# Replacements in a nanobody against the RimO TRAM domain

The target is the TRAM domain of the ribosomal protein uS12 methylthiotransferase RimO from Azorhizobium caulinodans.

Target sequence: KRKVGTRQQVIIDSVTPGGAIGRTKGDAPEIDGSVKIASRRPLRVGEIATVKIEAADAYDLIGSAVG

Starting nanobody, numbered sequentially rather than by an antibody scheme: QVQLQESGGGLVQPGGSLRLSCAASGFDFTLGYMSWVRQAPGEGREWVSSITLRFGDIYYDDSVKGRFTIARDNVKNTLYLLMDSLKSDDTAVYYCTTWFLSTSTGKIEEVWGQGTQVTVSS

Predicted starting complex, target first:
Amino acid sequence: KRKVGTRQQVIIDSVTPGGAIGRTKGDAPEIDGSVKIASRRPLRVGEIATVKIEAADAYDLIGSAVG
Amino acid sequence: QVQLQESGGGLVQPGGSLRLSCAASGFDFTLGYMSWVRQAPGEGREWVSSITLRFGDIYYDDSVKGRFTIARDNVKNTLYLLMDSLKSDDTAVYYCTTWFLSTSTGKIEEVWGQGTQVTVSS
């Protein structure tokens, strides 16, 4: 899919063990859903993370935080 | 329907080794990431390691780097956690979990296994 392999800015809405759920910052208007994020570091609600996209369905994304 | 089944836990001495397996059934040609998460008695869940399914990126919690190795066998749809140099504070139930794109529903889904017990005791 077009976004797979790209890096997106994601606002963190909630945190989970080893990851988070967020939404894109709005730089890519074709996605209006959540991002499921794997992360090697604790993320914080409200933080903006750079996420490498692994998979996408019609509305949502899966990725991993870089940096 | 995707299911995850962990195995390979047991009782080991400090300094010992174990290999955990997580067999995925119904998990074909999906994209996402898989993780190991552990929970010690009376504690919250602690992330251990993840592997992304498309690009193969691998992440470890700092407490396990250099001791644990995550690996995946794409033919068997099985995730492994190779644990070396085990310490008493590695004692926990180890869960396999995934966020993945389901080819049957076209939707991103989360699945958790039931866990396997690892006990490190002298």
């Amino acid at each position: 899919k077009r976004k797979v392999g790209t890096r997106q800015q994601v606002i963190i809405d909630s945190v989970t063990p080893g990851g988070a759920i967020g939404r894109t910052k709005g730089d890519a208007p074709e996605i209006d859903g959540s991002v499921k994020i794997a992360s090697r570091r604790p993320l914080r609600v409200g933080e903006i993370a750079t996420v490498k996209i692994e998979a996408a369905d019609a509305y949502d994304l899966i990725g991993s935080a870089v940096g | 329907q995707v299911q995850l089944q962990e195995s390979g836990g047991g009782l080991v001495q400090p300094g010992g080794s174990l290999r955990l397996s997580c067999a995925a059934s119904g998990f074909d040609f999906t994209l996402g990431y898989m993780s190991w998460v552990r929970q010690a008695p009376g504690e919250g869940r602690e992330w251990v390691s993840s592997i992304t399914l498309r690009f193969g990126d691998i992440y470890y919690d700092d407490s396990v780097k250099g001791r644990f190795t995550i690996a995946r066998d794409n033919v068997k749809n099985t995730l492994y956690l190779l644990m070396d140099s085990l310490k008493s504070d590695d004692t926990a139930v180890y869960y396999c979990t995934t966020w993945f794109l389901s080819t049957s529903t076209g939707k991103i889904e989360e699945v958790w296994g039931q866990g396997t017990q690892v006990t490190v005791s002298s």

Every structure and binding outcome here is predicted by computation, and none has been measured.

1. Q: What happens when the binder's Asp57 goes to Lys in CDR2 and Lys107 to Asn in CDR3?

A: The pair is expected to hurt greatly, and the starting design remains the incumbent. Binder Asp57 forms a salt bridge with target Lys52, though it also sits near the acidic Glu54. Lysine would turn that bridge into a repulsion, a plausible cause, but the variant has no reliable docking to inspect. Lys107 only grazes the target's own Asp57.

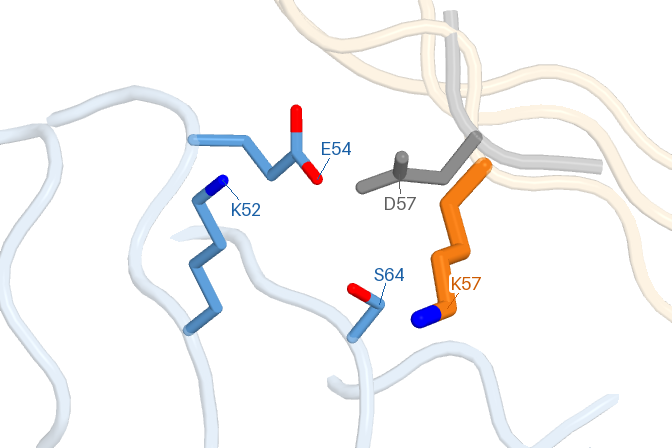
Binder Asp57 to Lys, with the old side chain gray, the new one orange, and target Lys52, Glu54 and Ser64 blue. These views use one predicted model apiece and draw its polar contacts as dashes; the description keeps to bonds found in a majority of the models.

2. Q: How does the binder fare with Phe55 to Arg in CDR2 and Trp99 to Tyr in CDR3?

A: These replacements are expected to hurt badly. Phe55 lies against target Gly5, Lys52 and Glu54, and Trp99 against target Lys36. Arginine would put a positive charge beside Lys52, while tyrosine offers a smaller ring surface. Either could matter, and the variant cannot be placed with confidence.

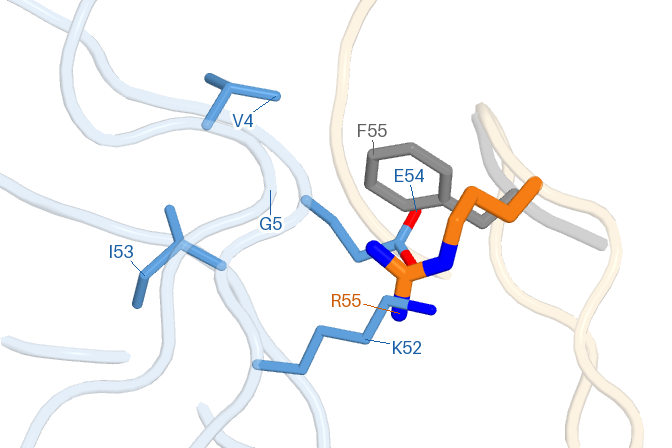
Binder Phe55 to Arg, overlaid on the earlier design's pose, near target Gly5, Lys52 and Glu54.

3. Q: What about binder Gly32 to Tyr in CDR1, with Tyr59 to Asp in CDR2?

A: This step is expected to hurt severely, and no dependable complex emerges. Gly32 skims target Glu54, Ala55 and Ile62, where a large ring may not fit. Binder Tyr59 rests on target Arg40 and Ser64 and hydrogen-bonds to the serine. Aspartate could attract Arg40 in principle, but is probably too short to supply that packing.

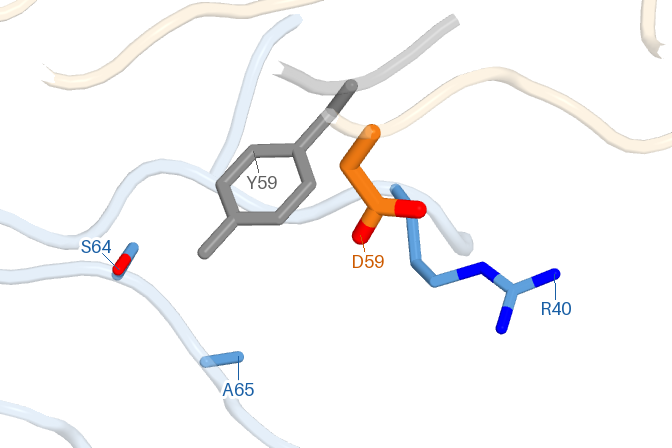
Binder Tyr59 to Asp, with target Arg40, Ser64 and Ala65.

4. Q: Suppose the binder takes Tyr33 to Trp in CDR1 and Lys107 to Glu?

A: That is expected to hurt a great deal. Tyr33 nestles against target Ile37, Ala38 and Ile62 and hydrogen-bonds to the Ile37 backbone. Tryptophan may be too bulky there, and Glu107 would bring a like charge toward target Asp57. With the variant's placement uncertain, both remain inferences.

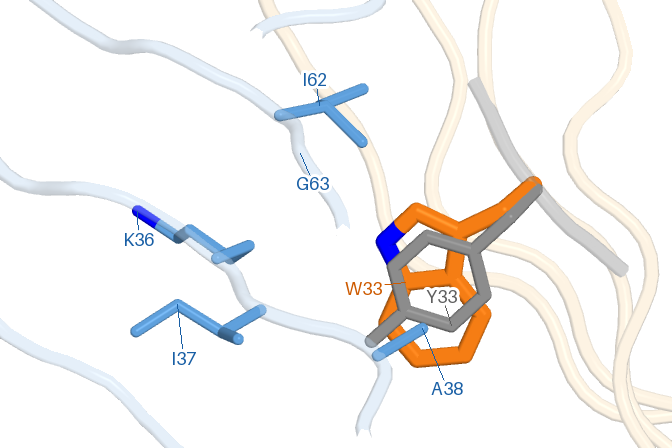
Binder Tyr33 to Trp, beside target Ile37, Ala38 and Ile62.

5. Q: What follows from Leu31 to Gly and Tyr33 to Ile, both in the binder's CDR1?

A: They are expected to make little difference, so the incumbent stays. Position 31 touches the target only lightly either way. Ile33 loses the hydrogen bond to target Ile37 but packs against Ala38, Ile62 and Gly63. Meanwhile the backbones of binder Gly32 and Leu53 gain hydrogen bonds to target Glu54, and Trp99 reaches target Ile37. These gains may offset the loss.

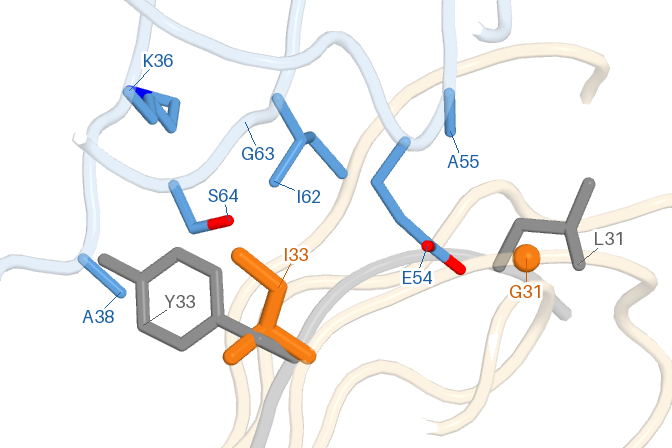
Binder Tyr33 to Ile and Leu31 to Gly, with target Ala38, Glu54, Ala55, Ile62 and Gly63.

6. Q: And binder Phe55 to Leu, together with Leu101 to Arg in CDR3?

A: The combination is expected to hurt heavily, leaving no trustworthy pose. Leucine keeps position 55 hydrophobic but gives up the flat ring lying over target Gly5, Lys52 and Glu54. Leu101 leans on target Asp57, so arginine looks like a natural partner, yet any attraction fails to rescue this pair.

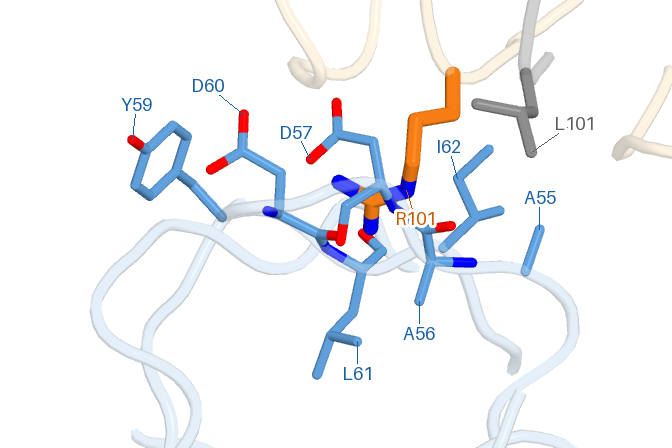
Binder Leu101 to Arg, overlaid on the earlier design's pose, near target Ala56, Asp57 and Asp60.

7. Q: Where do Gly32 to His and Tyr33 to Phe leave the binder?

A: They are expected to hurt greatly, and the docking becomes uncertain. Phenylalanine lacks the hydroxyl that tyrosine offers to the backbone of target Ile37. Histidine adds bulk where glycine just brushes the target. Together with step 3, this suggests little room at position 32, although neither step tests it alone.

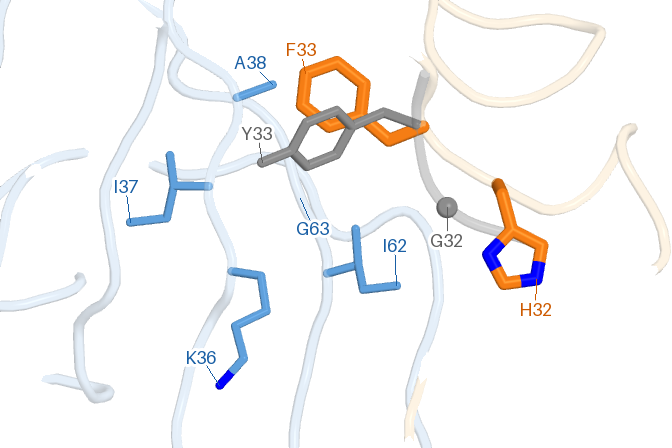
Binder Tyr33 to Phe and Gly32 to His, overlaid on the earlier design's pose, with target Ile37, Ala38 and Ile62.

8. Q: What comes of binder Leu31 to Ala and Asp57 to Glu?

A: This pair is expected to help greatly, and both replacements enter the new incumbent. Glu57 keeps the salt bridge with target Lys52, adds a hydrogen bond to target Ser64, and no longer sits close to the like charge of Glu54. Its extra methylene plausibly lets the carboxylate reach a better spot. Ala31 only brushes target Glu54 and Ala55, but its share of the gain cannot be separated.

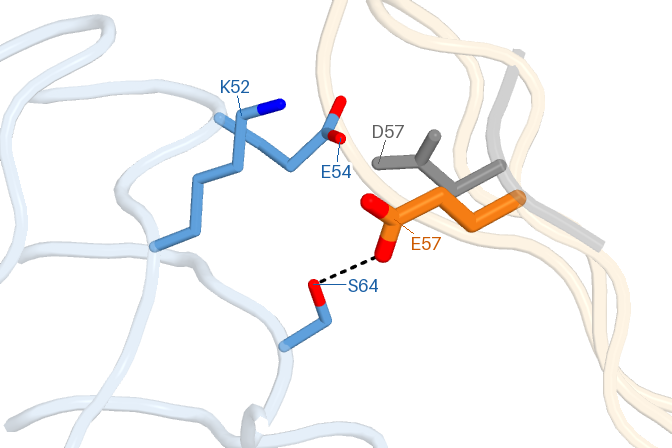
Binder Asp57 to Glu, with target Lys52, Glu54 and Ser64.

9. Q: How do binder Tyr59 to Met and Trp99 to Val compare with that incumbent?

A: Together they are expected neither to help nor to hurt, and they are not kept. Met59 holds tyrosine's packing along target Ala38, Ser39 and Arg40 but loses Ser64. Val99 still meets target Lys36 and Ile62. Elsewhere, binder Thr52 lets go of target Glu54 while the Gly32 and Leu53 backbones bond to it, so the exchanges may roughly cancel.

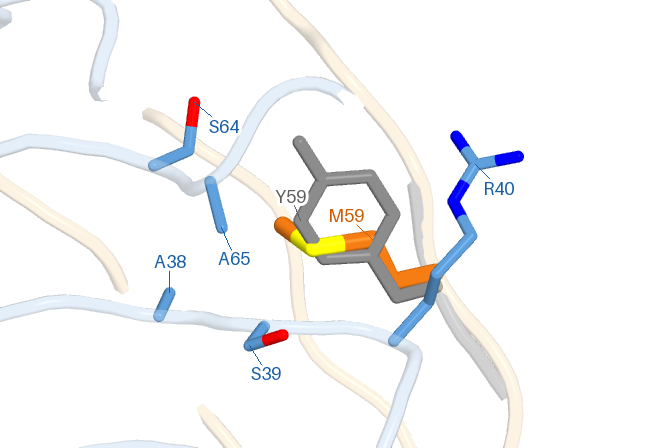
Binder Tyr59 to Met, with target Ala38, Ser39, Arg40 and Ser64.

10. Q: What if binder Tyr59 to Met comes with Lys107 to Arg?

A: This is expected to help, and the variant becomes the incumbent. Met59 again lies along target Ala38, Ser39 and Arg40, while Arg107, like lysine, only grazes target Asp57. In this design binder Glu57 bridges to target Arg40 instead of Lys52. Flexible methionine may accommodate that arrangement, but the contacts do not settle which replacement brings the gain.

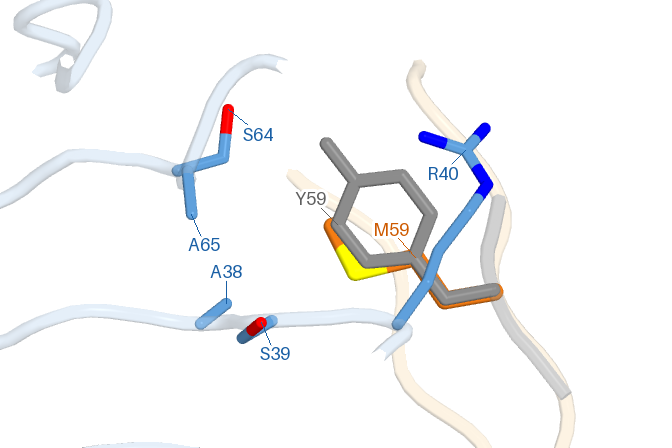
Binder Tyr59 to Met, beside target Ala38, Ser39, Arg40 and Ser64.

11. Q: What is the effect of binder Glu57 to Asp with Met59 to Tyr?

A: Restoring these starting residues is expected to hurt, so Glu57 and Met59 stay. Binder Asp57 pairs with target Lys52, giving up glutamate's links to Arg40 and Ser64. Tyr59 recovers its bond to target Ser64, but the Phe55 backbone loses its bond to target Glu54. Glutamate and methionine appear to suit this patch better as a pair.

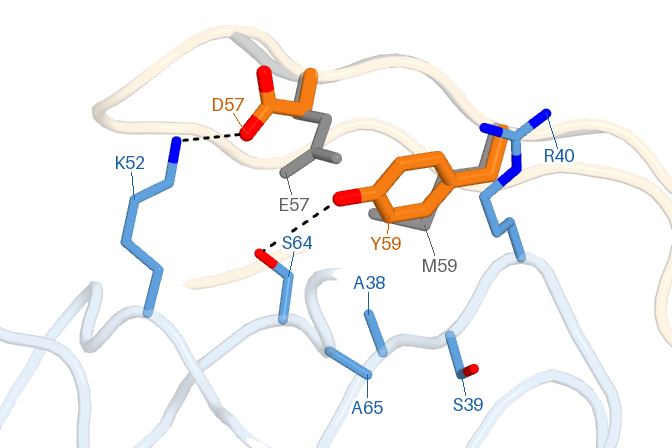
Binder Met59 to Tyr and Glu57 to Asp, with target Ala38, Arg40, Lys52 and Ser64.

12. Q: How does the binder respond to Tyr33 to Phe and Trp99 to Tyr?

A: The step is expected to hurt. Phe33 preserves the packing against target Ile37, Ala38 and Ile62 but cannot hydrogen-bond to the Ile37 backbone. Tyr99 retains target Lys36 and loses Ile62, and binder Thr52 loses its hydrogen bond to target Glu54. These losses seem to outweigh a new bond from the Gly32 backbone to that glutamate.

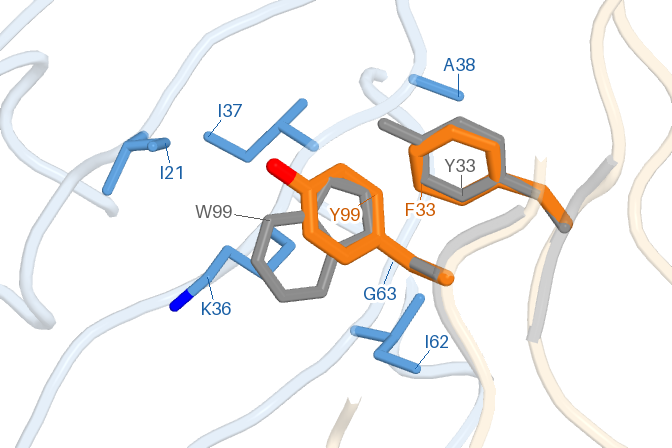
Binder Tyr33 to Phe and Trp99 to Tyr, with target Lys36, Ile37, Ala38 and Ile62.

13. Q: What about binder Leu53 to Arg in CDR2 and Gly106 to Tyr in CDR3?

A: They are expected to hurt severely, with no credible docking. Leu53 scarcely reaches target Glu54, and Gly106 scarcely reaches target Asp57, so direct contacts do not explain the result. Loop shape might, since glycine permits backbone angles that tyrosine resists.

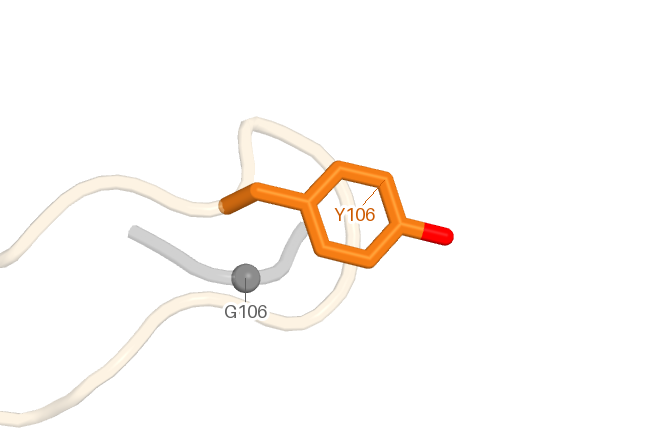
Binder Gly106 to Tyr, with no target residue near enough to be drawn.

14. Q: Suppose the binder takes Tyr33 to Ile and, in CDR3, Ile108 to Met?

A: This is expected to hurt badly. Ile108 contacts target Ala56, Asp57, Asp60, Leu61 and Ile62. Methionine keeps the backbone hydrogen bond to Asp57 but shifts toward Ala55, leaving Asp60 and Leu61. Ile33 loses target Ile37, and binder Thr52 and Glu57 lose hydrogen bonds. New salt bridges from Arg107 to target Asp57 and Asp60 do not compensate. Since Ile33 is tolerated in step 5, suspicion falls on losing the branched shape at 108, though the backgrounds differ.

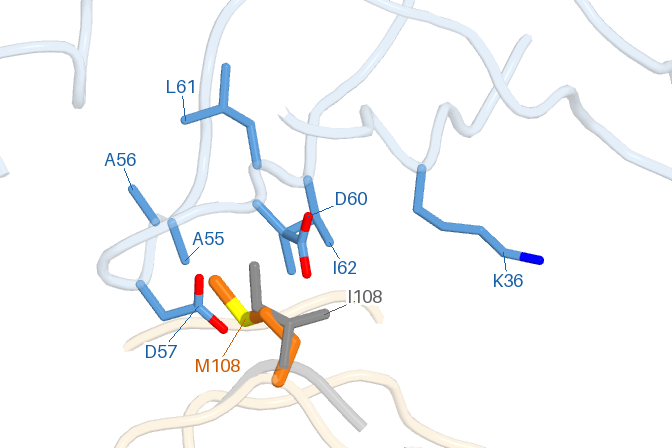
Binder Ile108 to Met, with target Ala55, Ala56, Asp57, Asp60, Leu61 and Ile62.

15. Q: What follows from binder Leu53 to Asn and Trp99 to Tyr?

A: The pair is expected to hurt a great deal, although the contacts hardly show why. Asn53 stays at the fringe of target Glu54, Tyr99 keeps target Lys36 and Ile62, and Arg107 even gains contact with the target's Tyr59. As in step 13, Leu53 may be supporting its own loop.

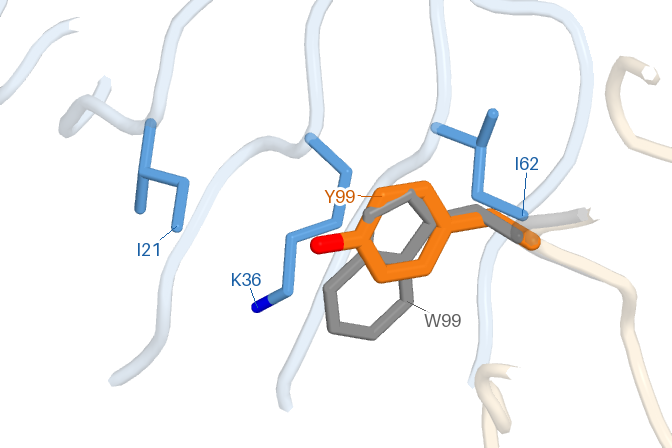
Binder Trp99 to Tyr, with target Ile21, Lys36 and Ile62.

16. Q: Where do Leu101 to Lys and Arg107 to Asp leave the binder?

A: These replacements are expected to hurt heavily. Lys101 trades leucine's contact with target Asp57 for packing against Ala56 and a hydrogen bond to its backbone. Asp107 places a negative charge near target Asp57. Repulsion is a reasonable inference, consistent with step 4, but neither step isolates it.

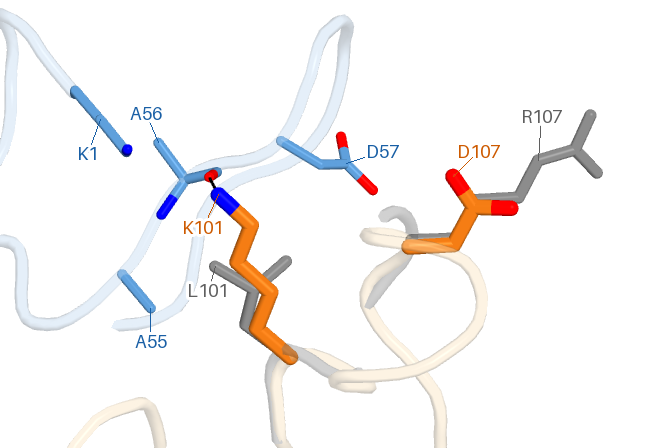
Binder Leu101 to Lys and Arg107 to Asp, with target Ala55, Ala56 and Asp57.

17. Q: What happens with binder Tyr33 to Gly and Phe55 to Gln?

A: That is expected to hurt greatly, and the variant has no reliable placement. Glycine removes the side chain covering target Ile37, Ala38 and Ile62, while glutamine replaces the ring over target Gly5, Lys52 and Glu54 with a flexible polar group. Too much packing probably disappears at once.

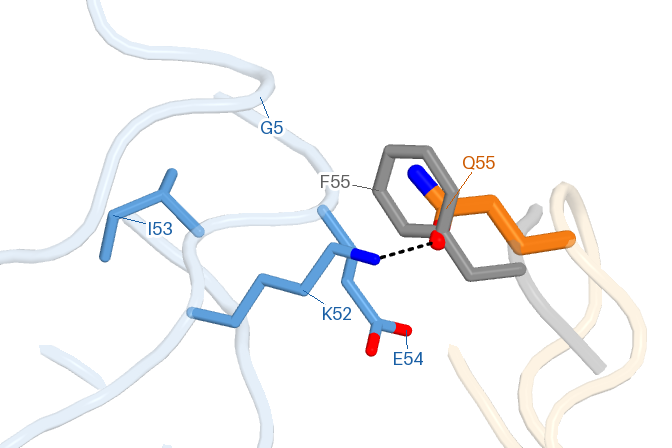
Binder Phe55 to Gln, with target Gly5, Lys52, Ile53 and Glu54.

The best design overall is the incumbent from step 10, carrying Leu31 to Ala, Asp57 to Glu, Tyr59 to Met and Lys107 to Arg. It is predicted to bind far better than the start, with a confidently modelled interface.

Final sequence: QVQLQESGGGLVQPGGSLRLSCAASGFDFTAGYMSWVRQAPGEGREWVSSITLRFGEIMYDDSVKGRFTIARDNVKNTLYLLMDSLKSDDTAVYYCTTWFLSTSTGRIEEVWGQGTQVTVSS

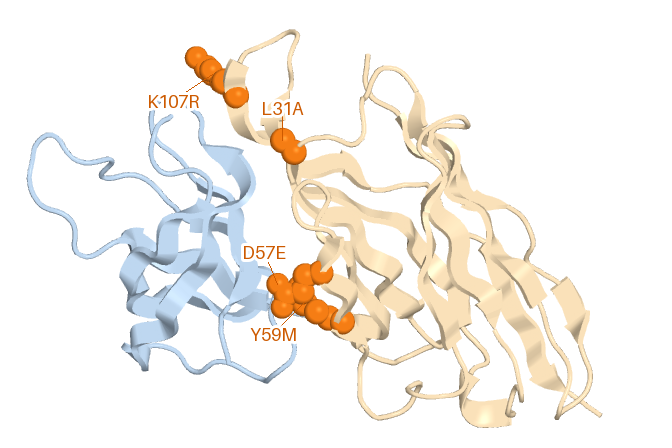
The whole final complex, with the target pale blue, the binder pale orange and the side chains that differ from the start as orange spheres.

What, then, does this target want from a binder? In CDR2, the predictions favor a long acidic side chain at 57, reaching target Arg40 and Ser64, paired with methionine at 59. They favor keeping aromatic Phe55, which joins binder Thr52 and Arg54 in hydrogen-bonding to target Glu54. In CDR1 they favor small residues at 31 and 32 and tyrosine at 33, which combines hydrophobic packing with a bond to the target backbone, although isoleucine is tolerated in one setting.

In CDR3, the favored design keeps branched Ile108 against the target stretch from Ala56 to Ile62, Leu101 against target Asp57, and a positive charge at 107. Position 99 covers target Lys36 and Ile62 with tryptophan, or with valine in one pairing. Framework Val37 and Trp47 add packing around target Pro17.

The predictions disfavor variants carrying lysine at binder position 57, acids at 59 or 107, bulk at 32 or 106, tyrosine at 99, or replacements of Leu53, Phe55, Leu101 or Ile108. Each of these is seen only alongside another replacement, so each warning remains an inference.